Q: What is the target, and where is the site?

A: It is a DUF7344 domain-containing protein from Haladaptatus, possibly just one domain. The site is mostly helical, mixing hydrophobic patches with many acidic side chains.

Q: The target sequence is: MTNSPNVSDDTTAQLDQIFDILAHNHRRHALSYLIARDDGVASITELLECVGESAPDGVTGDTDSESTKNLQLSLTHIHLPKMDAAGIIDYDTRSETAHYHETRRLEQYLALAEKIGVQG

The starting antibody Fv is: VH: EVQLVESGAEVKKPGASVKVSCKASGYTFTDYSIHWVRQAPGQRLEWMGWIATLLDYTKYSQKFQDRVTITRDTSASTAYMELSSLRSEDTAIYYCARTKSPGFFITLFGGLNALAYWGQGTLVTVSS VL: QSALTQPASVSGSPGQSITISCTGTSSDSGLFHFVSWFQQHPGKAPKLMLYDASRRASGVSSRFSGSKSGNTASLTISGLQAEDEADYYCSSAGSNNARVFGGGTKLTVL

The two are predicted to dock like this:
């Protein structure tokens, strides 16, 4: 009657969701920006400035309108919705804002991932 | 009440080292980062580095990276800054400062968090 | 490494408003959301007045306000009072996750 596997599966599923979210640098940069905000809220424009300024490693060409457009499309159609579906942010497409509300565990894993990446 | 209390003034000769302590109270020490900032007489504030106190991760100013070591002792809720190979131009007031928001982030976040609480400053004088 | 430019001094009379600018290079414009402003009286540690360009720190009077546009941030103090006489510093994140301070502005209240 009670779903004992749900407790174990919920813990594993939550962990898998966090690692899946952290598996992409644009999502890590967006989360780092949101976490830095005192209220955890940012507009899509602010996120685009932060993610684009962190400079895509593989982009060697100019930051032209095409590159900026592709980043905007992936952020608004892939990354933010994915983080919203995982319950890590609230993404309001009408106001074009994101609100971060997942805190301690995700932040610890994000910090560790960045430490490894910085040292490597 | 958040407080950062630094060690007392120091007088050093050129070539020596100095270690300044910053004892924190009124909050959970490992939840926040500590930055070190100095100010030579009549000069601007100059950032030296920071430590993520939970992870013992540090980031140093490129100017100071060869001479500065920032550490902490979590059991004493204390951060330390050691500056070696002192020169007369190292005469300054040395401040510790705690970030406004909790977190021990390493990348963009470490440099973005505002510095809300400051120690009283430690005067280090380097003279022959 | 980014440098932040502030005017060396600014003055005003009690009751007036003044504005202090803080300008980075064009490469810094995306970081200017996180500009902080500090007030420093002689012999005292800096005090955080504003963060995130426009948000007031706890206990700071609403006479202090901030804004940014591109790579320039501004601190405005309305209704100047004698105790506002101090040095004011802006600070921003710099390249490579460093923190940068401006050269400071001495505010004189006449």

How do they meet?

A: All structures and binding effects here are computed and would need testing in the laboratory. Numbering is sequential along each chain; binder residues are marked VH or VL, and the rest are the target's. VH F104 and F105, in CDR-H3, lie against R104, Q108, I35 and E107, while VL F34 covers Y33, A36 and R37. Salt bridges join VH D31 to R104, VH K100 to D38, and VL R55 to D39.

Q: What happens with VH F104L and VL H33E?

A: The mutant is a poorer predicted binder, with no reliable pose. Leucine may cover R104 and Q108 less well than the ring, or the glutamate in CDR-L1 may repel nearby E46.

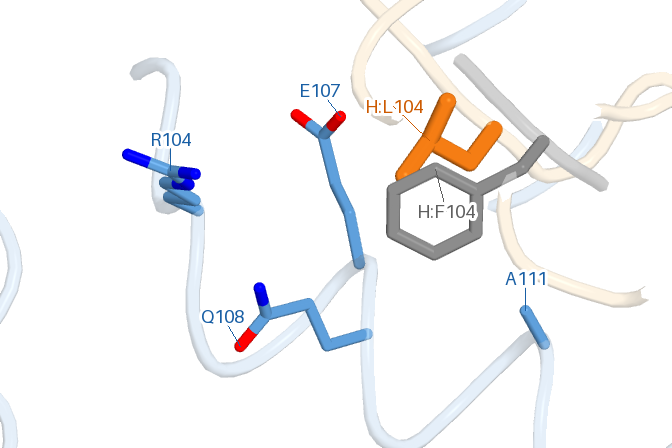
VH F104L near R104, E107, Q108 and A111, with the old side chain gray, the new one orange and target residues blue. Each close-up shows one of several predicted models, with close polar atoms joined by dashes; only those that persist from model to model count as bonds in the text.

Q: And VH F109V with VL H33W?

A: This is also a poorer predicted binder. VH F109 only grazes S32 and A36, as VL H33 does Y33, R37 and E46. The mutant's placement is uncertain, so the cause is unclear.

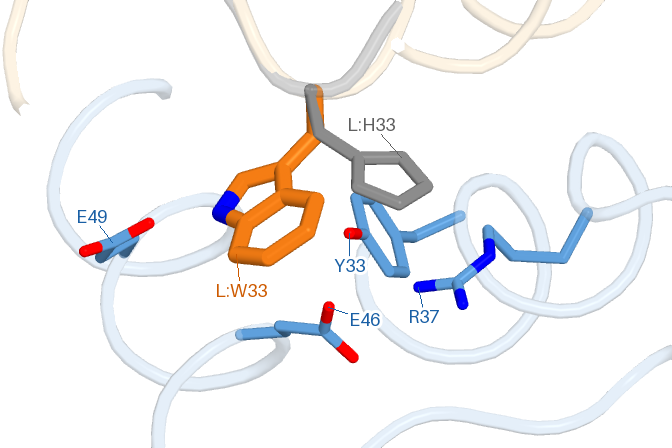
VL H33W, overlaid on the earlier pose, near Y33, R37, E46 and E49.

Q: What about VH P102R and VH L112M?

A: They give a better predicted binder, now the best design so far. Proline makes no lasting contact, whereas arginine forms salt bridges with E102 and E107, plausibly the main benefit. Methionine gives up a faint touch on A36, and VH L55 in CDR-H2 settles against A111 and K115.

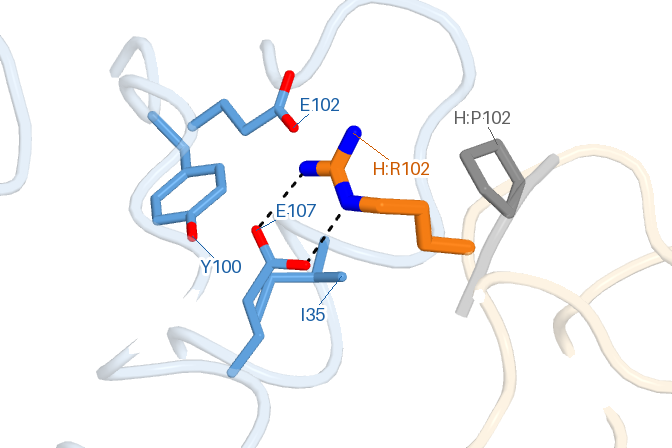
VH P102R near I35, Y100, E102 and E107.

Q: From there, VH R102A and VH I106V?

A: A poorer predicted binder results, without a dependable pose. Alanine cannot keep arginine's salt bridges, and valine shortens a side chain resting on V118.

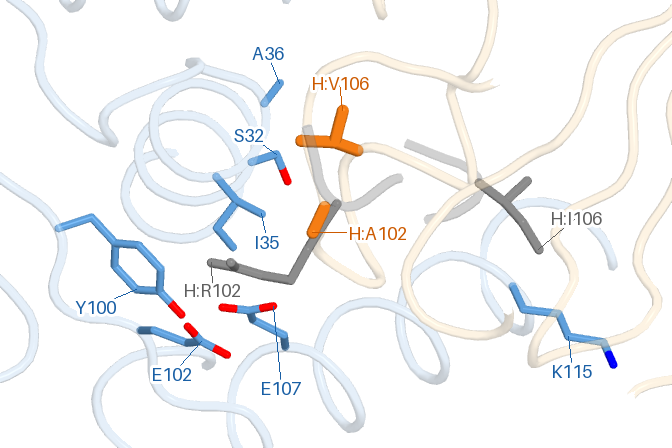
VH R102A and VH I106V, overlaid on the earlier pose, near E102, E107 and K115.

Q: How do VH L108R and VL G30F fare?

A: The mutant is a better predicted binder, and both mutations stay. Leucine only brushes S54, but arginine hydrogen-bonds to it and to the C50 backbone. In CDR-L1, phenylalanine spreads over Y33, E49, C50 and E53, where glycine has no stable contact at this stage. Either may help.

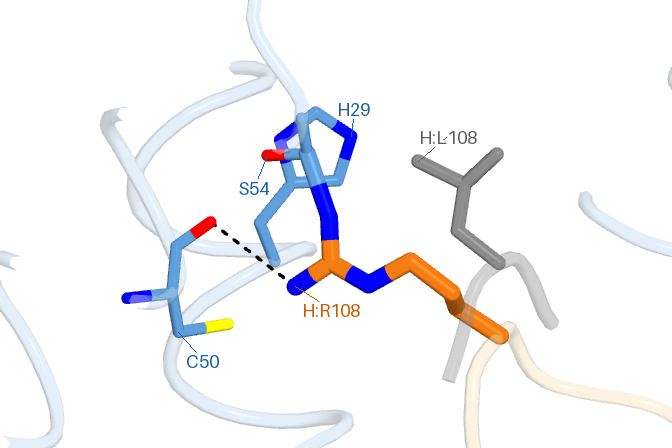
VH L108R near H29, C50 and S54.

Q: What do VH L55F and VH S101H do?

A: They make a poorer predicted binder. Phenylalanine simply repeats leucine's contacts with A111, L112 and K115. Histidine leans on D38 but loses serine's hydrogen bonds to it, which may be the cost.

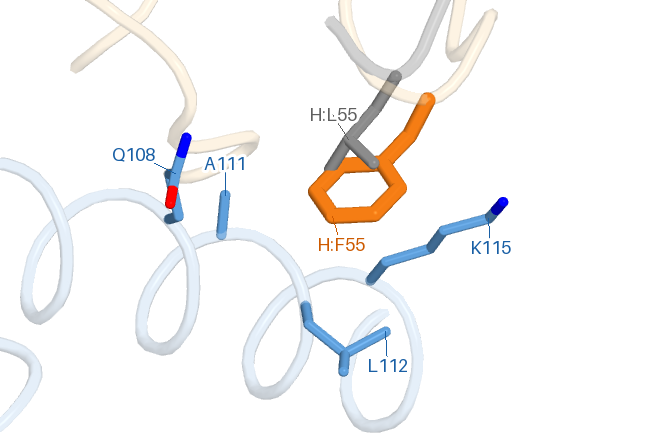
VH L55F near Q108, A111, L112 and K115.

Q: And VH R102D with VH F104D?

A: That is a far poorer predicted binder, and its pose is unresolved. One aspartate replaces the partner of E102 and E107, the other a ring lying on E107, Q108 and A111. Repulsion from the glutamates is likely.

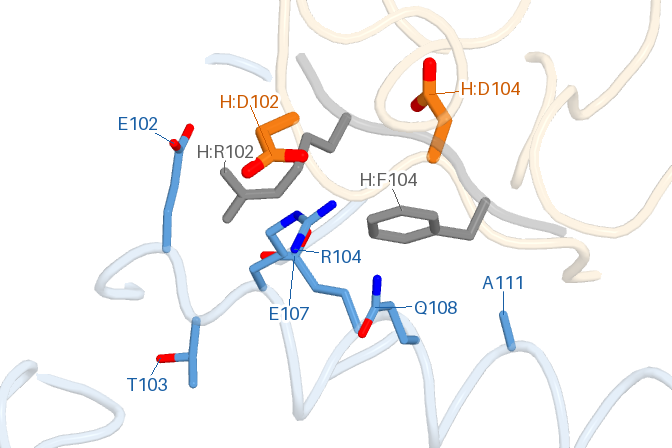
VH R102D and VH F104D, overlaid on the earlier pose, near E102, R104, E107 and A111.

Q: What about VH I106W and VL R55S?

A: The pair yields a poorer predicted binder. Isoleucine now only skims E114, and the bulkier tryptophan merely skims A111, E114 and K115. Serine loses the CDR-L2 salt bridge to D39, the likelier cause.

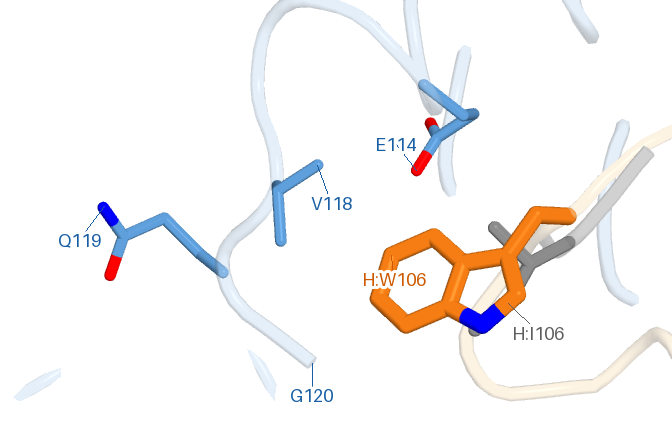
VH I106W near E114, V118, Q119 and G120.

Q: VH N113M together with VL F30H?

A: This mutant is a poorer predicted binder. Methionine forfeits asparagine's hydrogen bonds to D38 and the A36 backbone. Histidine hydrogen-bonds to E53 but leaves Y33, E49 and C50, suggesting that broad coverage matters more here.

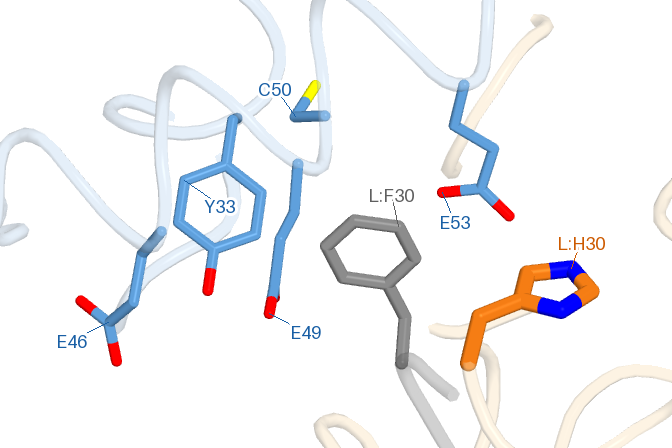
VL F30H near Y33, E49, C50 and E53.

Q: How about VH I106K and VL R55H?

A: The result is a far poorer predicted binder. Lysine, like isoleucine, hardly reaches E114. Histidine, usually uncharged, trades the D39 salt bridge for a hydrogen bond and packing. These changes do not readily explain so large a drop.

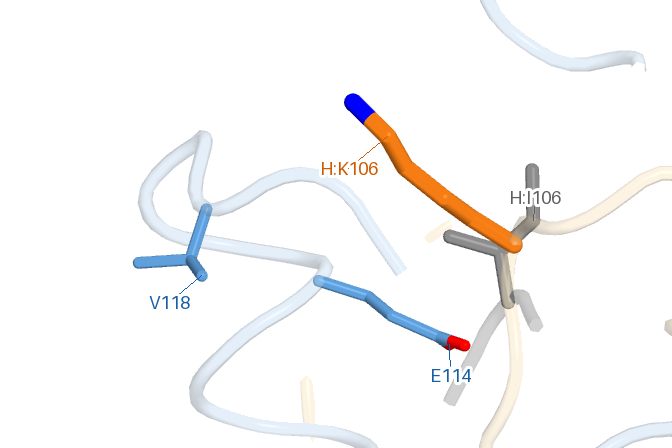
VH I106K near E114 and V118.

Q: And VH F104D with VH F109L?

A: They produce a poorer predicted binder. Aspartate abandons the ring's contacts with E107, Q108 and A111. Leucine keeps S32, Y33 and C50 but misses A36. Both changes probably weaken packing.

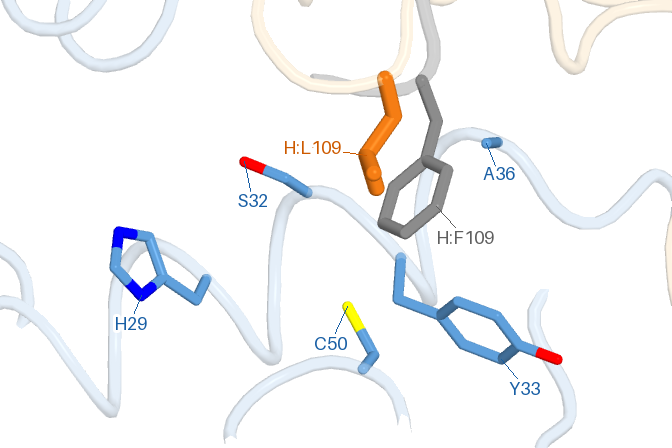
VH F109L near S32, Y33, A36 and C50.

Q: What follows from VH N113K and VL Y51L?

A: A better predicted binder, which becomes the best design so far. Lysine hydrogen-bonds to the I35 backbone instead of A36 and D38, while leucine, in the framework, rests on D38 as tyrosine does. VH K100 regains its D38 salt bridge and VH F105 meets I35, though VH S101 and R108 lose hydrogen bonds. The gain may come from this rearrangement.

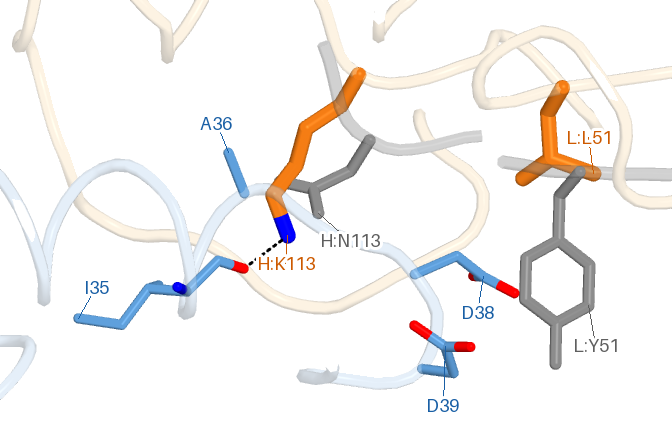
VH N113K and VL Y51L near I35, A36, D38 and D39.

Q: What about reverting with VH R102P and VL F30G?

A: That gives a poorer predicted binder. Proline loses the salt bridges to E102 and E107, and glycine scarcely meets E49 and E53, leaving Y33 and C50. Both losses probably matter.

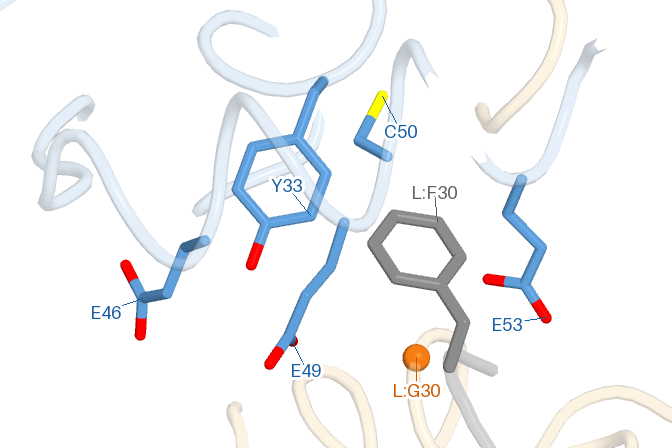
VL F30G near Y33, E49, C50 and E53.

Q: And VH F105W with VL F34G?

A: It is a poorer predicted binder. Tryptophan keeps I35 and A111 and adds E107, but glycine withdraws from Y33, A36 and R37, probably the greater change. Salt bridges to D38 also disappear.

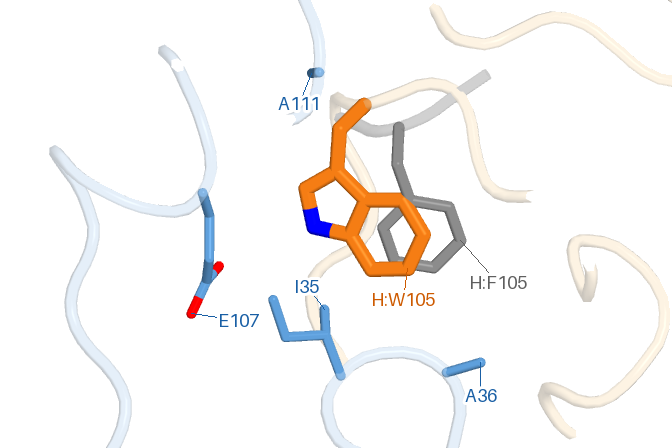
VH F105W near I35, A36, E107 and A111.

Q: Which design is best overall?

A: The one carrying VH P102R, L108R, L112M and N113K with VL G30F and Y51L. It is a far better predicted binder than the start, with moderate confidence in its interface.

Its sequence is: VH: EVQLVESGAEVKKPGASVKVSCKASGYTFTDYSIHWVRQAPGQRLEWMGWIATLLDYTKYSQKFQDRVTITRDTSASTAYMELSSLRSEDTAIYYCARTKSRGFFITRFGGMKALAYWGQGTLVTVSS VL: QSALTQPASVSGSPGQSITISCTGTSSDSFLFHFVSWFQQHPGKAPKLMLLDASRRASGVSSRFSGSKSGNTASLTISGLQAEDEADYYCSSAGSNNARVFGGGTKLTVL

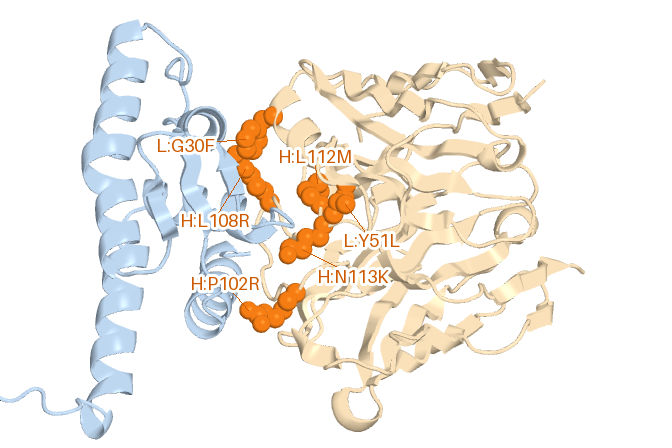
The final complex, target pale blue and binder pale orange, with side chains that differ from the start as orange spheres.

Q: What does this target want from a binder?

A: The predictions favor positive side chains facing its acids: VH R102 at E102 and E107, and VH K100 and VL R55 at D38 and D39. They favor aromatic rings on its helices: VH F104 along Q108, VH F105 on I35 and A111, and VH F109, VL F30 and VL F34 around Y33. Hydrophobic VH L55 covers A111, and VH K113 donates a backbone-directed hydrogen bond at I35.

They disfavor acids near E102 and E107, shrinking those rings, and removing the arginines at VH 102 or VL 55. Because mutations come in pairs, each single-position preference remains an inference.